Researcher: A phenylalanine on a loop marks this site on a putative 3-methyladenine DNA glycosylase from Micromonosporaceae.

The target is: MTGAARPAPAADDPTRLPAPTAVPRLADRRPAALPGPVDYSWLHAPAAQVAETARALLGWELSAGGVRLRLTEVEAYAGTGEDPASHAHRGPTPRTRVMFGPAGRAYTYFVFGVHWCLNVVCGADGEAAAVLLRAGEAVDGLDLARERRGEVPDRDLARGPARLVVALGITAEANGTSMVDGTGPLLLTPPTRPVAPSAVSAGPRVGVAAAHDVPWRYWITGDPTVSAYRRHVPRRRGGSPQQSRVG

The starting 63-residue minibinder is: SDDDSADGLSREQVEGIAEEAKHVLEEDPSDEAKRKMAKWLRKNYTPQQARRILRALRRKMAQ

Here is the predicted structure of the unmutated complex.
């Protein structure tokens, strides 16, 4: 919703209406009272390892639009021969060129004809690989996230790819911006609560028309912010439950 | 029973896509968004897959 990145006001005041915007304070380069530099080299691992890269994103935190999310569900995509809507099969187009570029950039993808999803580009430069961010837990900036998402429980603020983008206030202008150096509207930072490998579940991806059995969707097991569709119980006829018989 | 589309989407995937589509329509419930969504689904999936997804979406929206 914001047009251009605005100079940073004191935007953390929860009693004011938030401006739609980039996050200029992240671009300030911070007062670096940091314990040390963040290692992002794992995002550059070969595209053939995109599944491992996706799993490693779980628990990392994403700041944008005055909100910070802990990532709880992701999906891996390789470009070649994989995405039913992907232009990567025929090489890059202006819209998909970001996916073939340097790892650590945001790639926004238009879905359902009406909404943006957010991906992290990964892989070697020239390879097409990305990780779709499907869900997160809001850990900071909750008042802004609630304003953007309306009256929903906090666990639902970023519970799904569309909801995540709305909670962060992200639109198409994030496409191609760095998520790793503070120069753009998005910043990935290491987990404050790391995710043990044993706490990760895997399953088939949702948004592909082919290769539906490839288990490149990963989520934190049992986390209430993970999207709910994995729990769908199919309708069936027989076996209506005991309709109350009783005793 | 599932559709015999042979296009490979599992029932869980159809339900998941429909759920994501429902979330998009919760954020923009306009008739224009619904038309764009249906057009997008028909462009990005086979006819059989799109029918399955739209049927699931209508069911989810009706509850």
């Amino acid at each position: 919703m914001t047009g251009a990145a605005r100079p940073a006001p004191a935007a953390d005041d929860p009693t004011r209406l938030p401006a739609p915007t980039a996050v200029p304070r992240l671009a300030d380069r911070r007062p670096a009272a940091l314990p040390g530099p963040v290692d992002y080299s794992w995002l550059h691992a070969p595209a053939a390892q995109v599944a491992e890269t996706a799993r490693a994103l779980l628990g990392w935190e994403l700041s944008a639009g005055g909100v910070r999310l802990r990532l709880t569900e992701v999906e891996a995509y390789a470009g070649t021969g994989e995405d039913p809507a992907s232009h990567a099969h025929r090489g890059p187009t202006p819209r998909t060129r970001v996916m073939f570029g340097p790892a650590g950039r945001a790639y926004t993808y238009f879905v359902f004809g009406v909404h943006w999803c957010l991906n992290v580009v990964c892989g070697a430069d020239g390879e097409a690989a990305a990780v779709l961010l499907r869900a997160g837990e809001a850990v900071d900036g909750l008042d802004l996230a609630r304003e953007r998402r309306g009256e929903v429980p906090d666990r639902d603020l970023a519970r799904g790819p569309a909801r995540l983008v709305v909670a962060l206030g992200i639109t198409a202008e994030a496409n191609g911006t760095s998520m790793v150096d503070g120069t753009g509207p998005l910043l990935l930072t290491p987990p404050t609560r790391p995710v043990a490998p044993s706490a990760v579940s895997a399953g088939p991806r949702v948004g592909v028309a082919a290769a539906h059995d490839v288990p490149w969707r990963y989520w934190i097991t049992g986390d209430p912010t993970v999207s709910a569709y994995r729990r769908h119980v199919p309708r069936r006829r027989g076996g209506s439950p005991q309709q109350s018989r009783v005793g | 029973s599932d559709d015999d589309s042979a296009d490979g989407l599992s029932r869980e995937q159809v339900e998941g896509i429909a759920e994501e589509a429902k979330h998009v329509l919760e954020e923009d419930p306009s008739d224009e968004a619904k038309r764009k969504m249906a057009k997008w689904l028909r462009k990005n999936y086979t006819p059989q897959q799109a029918r399955r997804i739209l049927r699931a979406l209508r069911r989810k929206m009706a509850q």

How do they meet?

Modeller: Binder residues I17, E20, A21, V24, M37, W40 and L41 surround that phenylalanine, the target's F112. Below, positions up to 63 are the binder's and higher ones the target's. All structures and outcomes here, however plausible, are computed rather than measured.

Researcher: Q13 rests on H212, and K36 on V114. What's the binding verdict on Q13Y with K36E?

Modeller: Unfavorable: weaker predicted binding, so the start remains the current lead. The pose shifts, with Y13 lying along G207 to A209, while E36 only grazes the F112 loop and E27 leaves V166. Either substitution could be responsible.

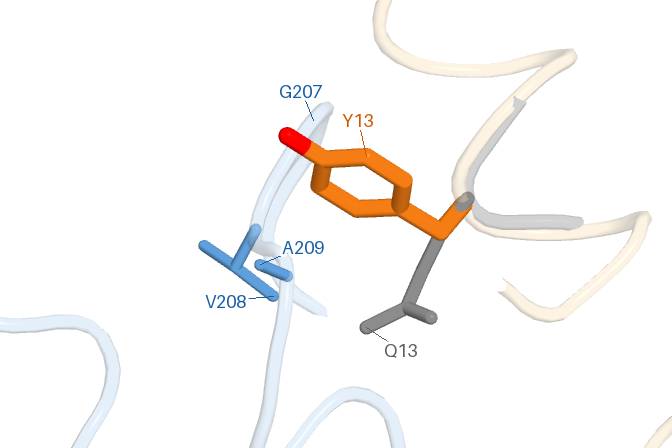
Q13Y near G207, V208 and A209, old binder overlaid on the new pose, with the old side chain gray, the new orange and target residues blue. In every panel, a dashed line is a polar contact in that particular model; the text goes by what most predictions agree on, which may be fewer bonds.

Researcher: In helix 2, A33 just brushes V114, and N44 brushes P84. Is it correct that A33M with N44M outperforms the current lead?

Modeller: No, it is predicted to underperform badly. No reliable pose emerges, so contacts cannot explain why.

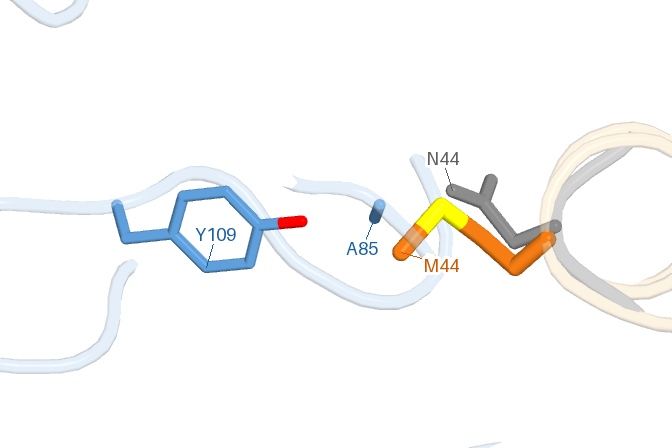
N44M, overlaid on the earlier pose, near A85 and Y109.

Researcher: E20, in helix 1, touches F112 and P161 and forms a salt bridge with R134, while N44 skims P84. Should E20D with N44H enhance or reduce affinity?

Modeller: It is expected to enhance it, and both carry forward. D20 keeps those partners, H44 grazes A209, and K36 loosens from V114 as the pose shifts. The shorter acid may seat the helix better, though neither substitution is isolated.

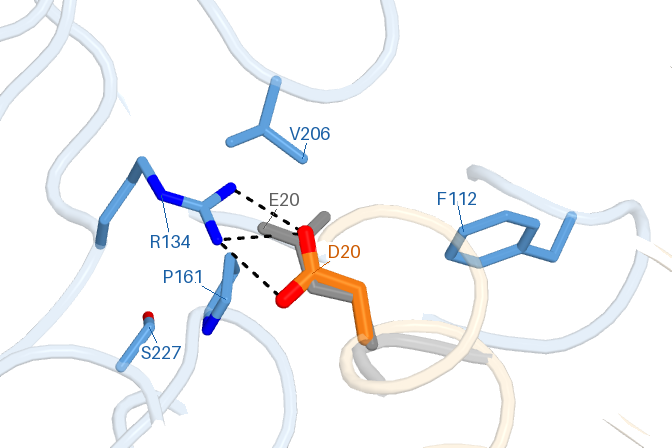
E20D near F112, R134 and P161, old binder overlaid on the new pose.

Researcher: Q13 now hydrogen-bonds to the H212 backbone, while E27 pairs with R149 and touches V166. True or false: Q13R with E27L binds less tightly than the current lead.

Modeller: False; it is predicted to bind more tightly, and becomes the current lead. In a shifted pose, R13 hydrogen-bonds to the V208 and A210 backbones, and L27 nestles against H115, A162 and V166. That largely nonpolar patch probably suits leucine better than a charge.

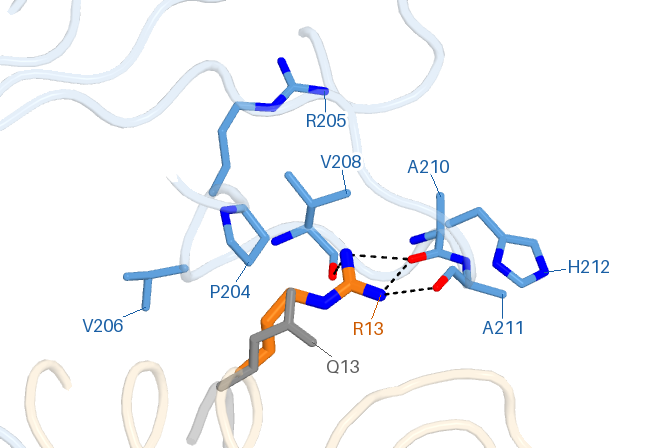
Q13R near V208, A210 and H212.

Researcher: H23 lies against R163 and hydrogen-bonds to it, while K36 skims the F112 loop. Is H23N with K36R expected to increase affinity?

Modeller: No change is expected, and neither is kept. R36 meets G113, and N23 preserves both interactions with R163, suggesting an amide can stand in for histidine.

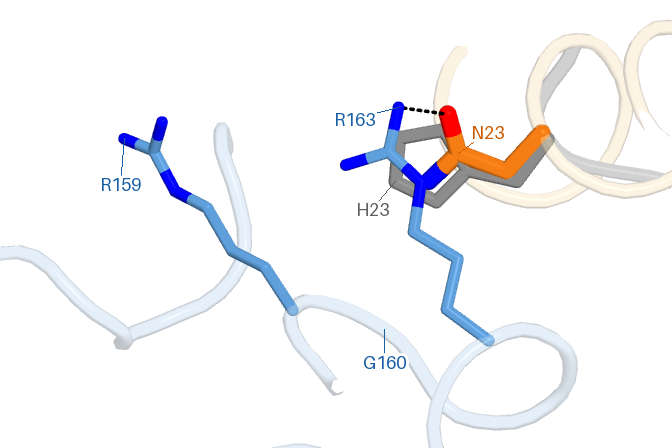
H23N near R159, G160 and R163.

Researcher: R13 holds the V208 and A210 backbones, and E26 forms a salt bridge with R163. Would R13Q with E26D leave binding unaffected?

Modeller: Yes, essentially unaffected in the prediction, so the current lead stays. Q13 hydrogen-bonds to the R205 and H212 backbones, and G8 and L9 gain H212, perhaps offsetting D26 scarcely reaching R163.

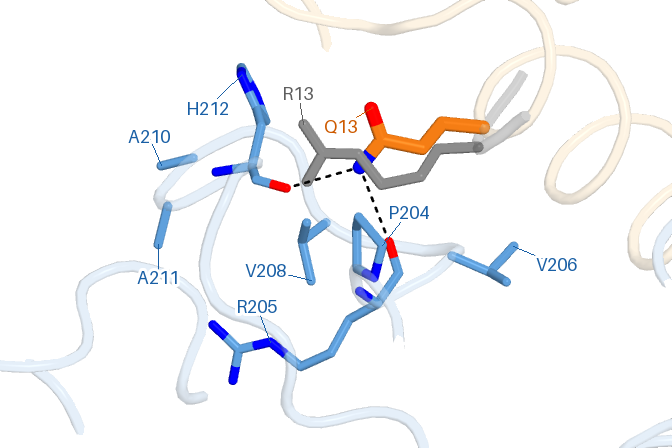
R13Q near R205, V208, A210 and H212.

Researcher: H23 and E26 both engage R163. What's the verdict on H23W with E26I?

Modeller: Strongly unfavorable: much weaker predicted binding, with no dependable pose. Replacing two polar partners of an arginine with bulky hydrophobic groups is a plausible cause.

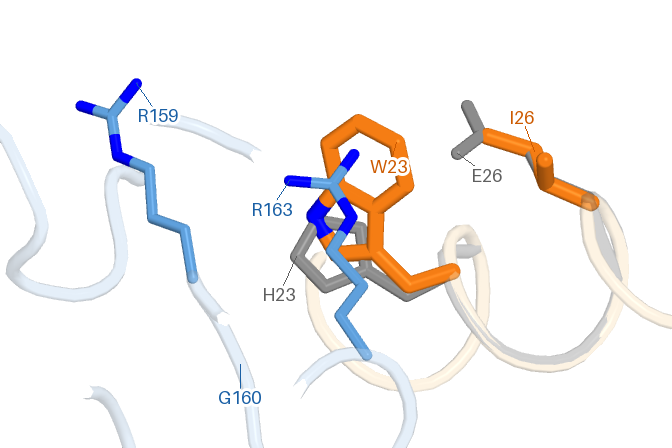
H23W and E26I, overlaid on the earlier pose, near R159, G160 and R163.

Researcher: E12, in helix 1, rests on Y229, and E26 pairs with R163. Does E12L with E26L outperform the current lead?

Modeller: No, it is predicted to underperform. L12 only brushes Y229 and R230, L26 has no lasting contact, and I17 loses V206. Removing an acid beside R163 may contribute.

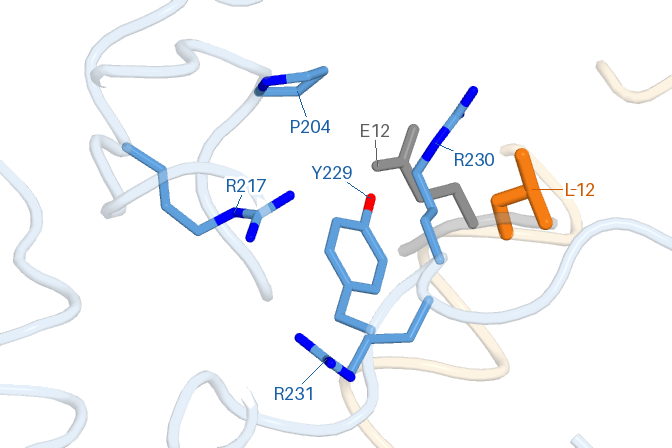
E12L near P204, Y229 and R230.

Researcher: E12 touches Y229, and W40, in helix 2, covers F112 and G113. Is E12W with W40Q affinity-enhancing or affinity-reducing?

Modeller: It is expected to be sharply reducing. W12 meets P204 and Y229, and Q40 still touches F112 and G113. R13 trades its A210 bond for a salt bridge with D213, and I17 loses V206. Losing the aromatic ring at 40 may matter, but W12 could also disturb its neighbors.

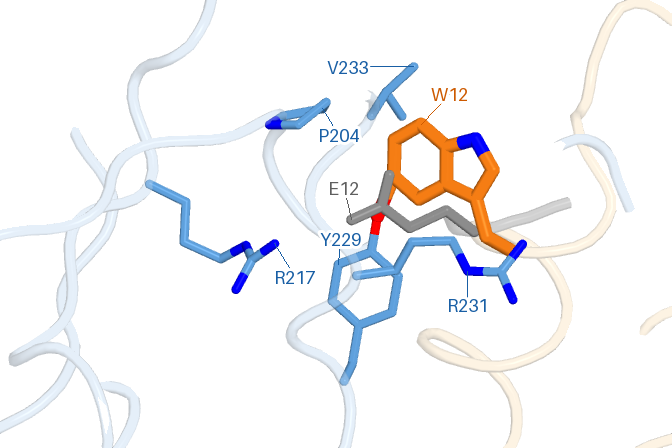
E12W near P204 and Y229.

Researcher: E19, in helix 1, sits against A228, and Q49, in helix 3, grazes A209. True or false: E19L with Q49L binds less tightly.

Modeller: True, as modelled. L19 keeps A228, L49 makes no persistent contact, and R13 loses its A210 bond, although E12 gains R230. These loop edges may prefer side chains that can hydrogen-bond.

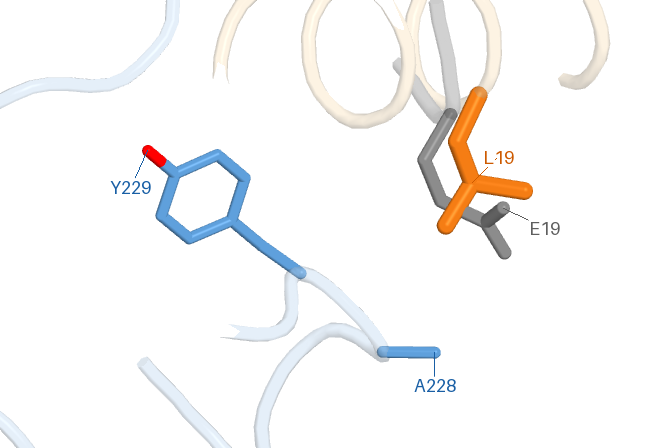
E19L near A228 and Y229.

Researcher: L9, in a loop, leans on A209, and R13 bonds to V208 and A210. Should L9S with R13A increase affinity?

Modeller: No; a decrease is expected. Both small replacements merely brush H212, probably too short to hold this target loop.

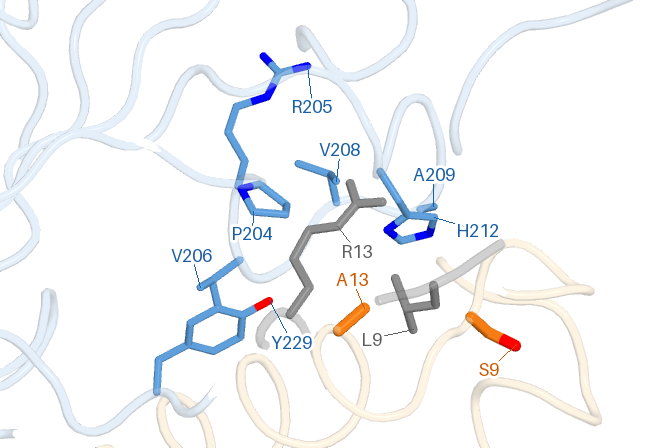
L9S and R13A near V208, A209 and H212.

Researcher: V24 fits against F112, V114 and H115, and L27 against H115, A162 and V166. Would V24W with L27E leave binding unaffected?

Modeller: No, predicted binding drops steeply, and no pose is trustworthy. Earlier designs accommodate E27, so crowding by tryptophan seems the likelier cause.

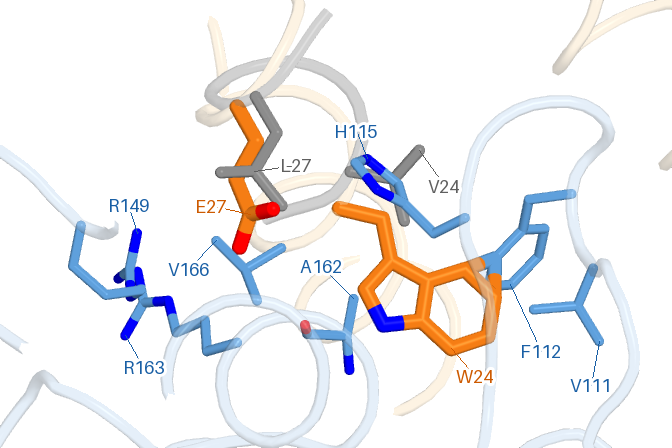
V24W and L27E near F112, H115, A162 and V166.

Researcher: R13 bonds to the V208 and A210 backbones, and W40 lies over F112 and G113. What's the verdict on R13E with W40S?

Modeller: Very unfavorable: far weaker predicted binding, without a settled pose. Glutamate cannot donate hydrogen bonds as arginine does, and serine offers F112 little surface, so both may hurt.

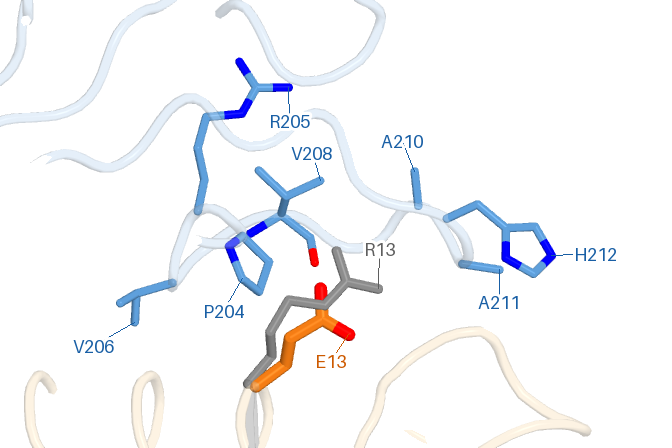
R13E, overlaid on the earlier pose, near V208 and A210.

Researcher: K22, in helix 1, has no stable target contact, and L27 touches H115, A162 and V166. Is it correct that K22E with L27I outperforms the current lead?

Modeller: Yes, it is predicted to, and both carry forward. I27 keeps the same partners and E22 still has none, but E19 gains packing against S227 and hydrogen bonds to the A228 and Y229 backbones. Isoleucine's shape or less positive charge near this arginine-rich site might help; the contacts don't settle which.

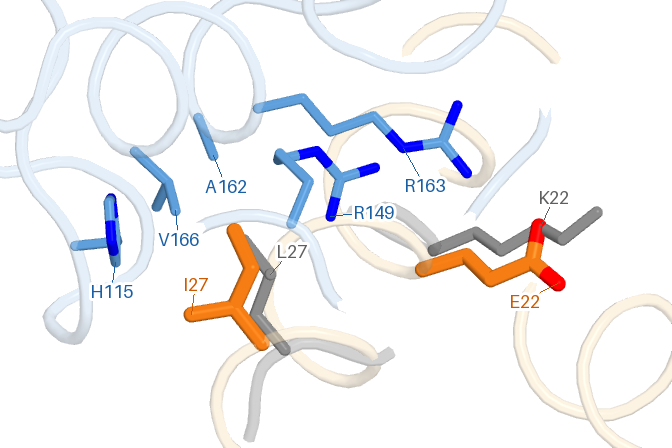
L27I and K22E, with target residues H115, A162, R163 and V166.

Researcher: K36 skims the F112 loop, and W40 now covers V111 to G113. Should K36R with W40Y enhance or reduce affinity?

Modeller: Neither is expected, so the current lead stands. R36 touches G113 and Y40 retains F112, suggesting another aromatic ring can serve, at least alongside R36.

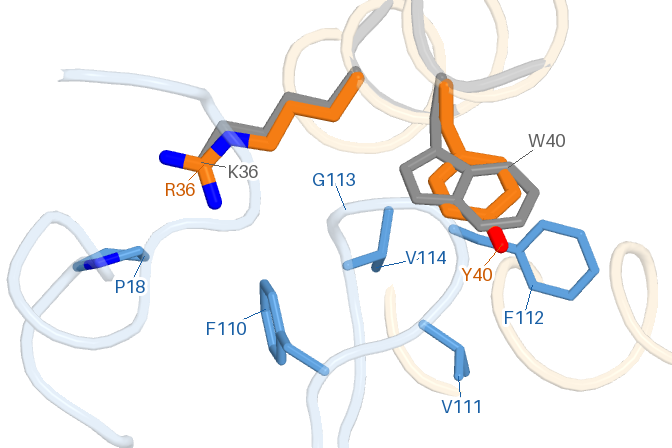
K36R and W40Y near V111, F112 and G113, old binder overlaid on the new pose.

Researcher: R13 holds V208 and A210, and M37, in helix 2, touches F112. True or false: R13Q with M37A binds less tightly.

Modeller: False; computed binding is roughly equal, and neither is kept. The pose shifts, Q13 bonds to the R205 and H212 backbones, and A37 makes a backbone-to-backbone hydrogen bond with F112, perhaps compensating for the lost packing.

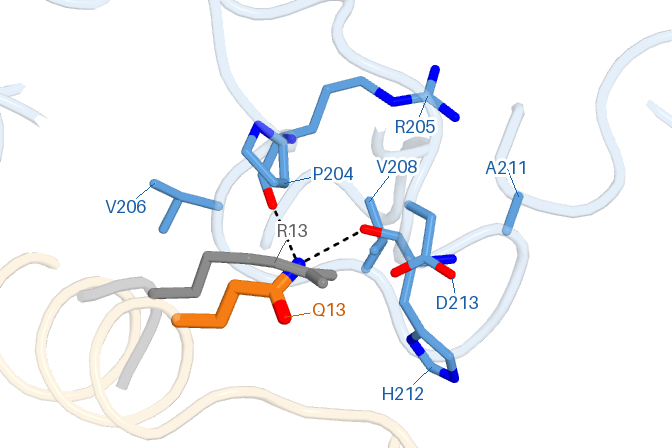
R13Q near R205, V208 and H212.

Researcher: H23 hydrogen-bonds to R163 and the R159 backbone, and W40 covers V111 to G113. Is H23E with W40Y expected to increase affinity?

Modeller: No; a large decrease is expected. E23 lies against G160, A162 and R163, bonding instead to the backbones of the latter two. Y40 keeps only F112, and E19 loses S227. Since W40Y is tolerated alongside K36R, H23E is the likelier cause, perhaps because this position needs a hydrogen-bond donor.

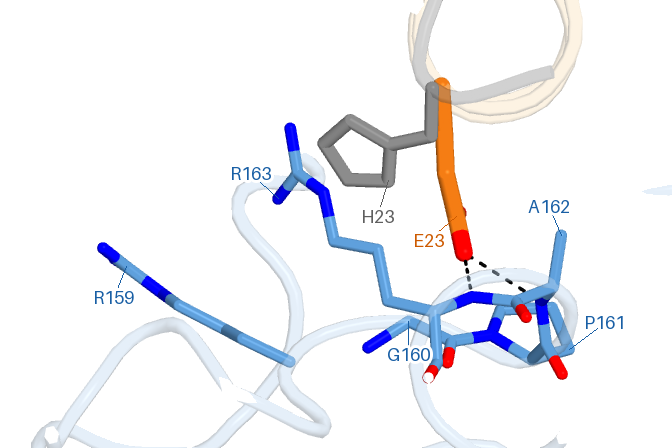
H23E near R159, G160, A162 and R163.

Researcher: Which design is best overall?

Modeller: The one carrying Q13R, E20D, K22E, E27I and N44H, predicted to bind far better than the start, with a confidently modelled interface.

Its sequence is: SDDDSADGLSRERVEGIAEDAEHVLEIDPSDEAKRKMAKWLRKHYTPQQARRILRALRRKMAQ

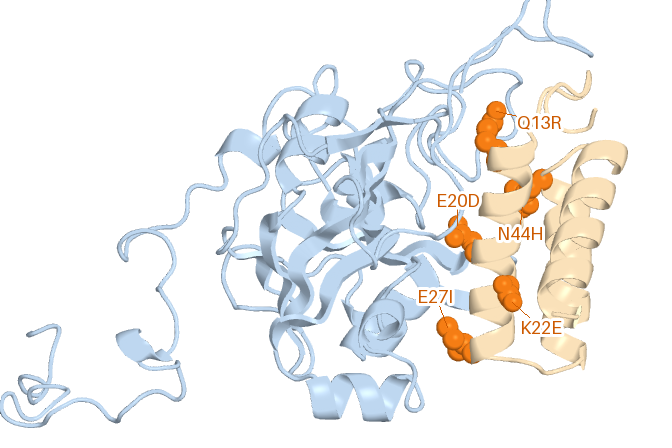
The final complex, target pale blue and binder pale orange, with side chains that differ from the start as orange spheres.

Researcher: What does this target want from a binder?

Modeller: The predictions favor a nonpolar cradle for F112, built from I17, A21, V24, M37, L41 and an aromatic residue at 40, though alanine seems tolerated at 37. Beside it, they favor a short acid at 20 for R134, and isoleucine or leucine at 27 against H115, A162 and V166.

Around that core they prefer polar partners: histidine or asparagine at 23 and an acid at 26 near R163, arginine or glutamine at 13 for the backbone between R205 and H212, and E19 for the A228 and Y229 backbones. L9 and Y45 cover A209.

They argue against tryptophan at 23 or 24, glutamate at 23, nonaromatic polar residues at 40, hydrophobic replacements at 12, 19 or 26, and shrinking 9 and 13 together. Every step changes two residues, so each single-position preference remains an inference.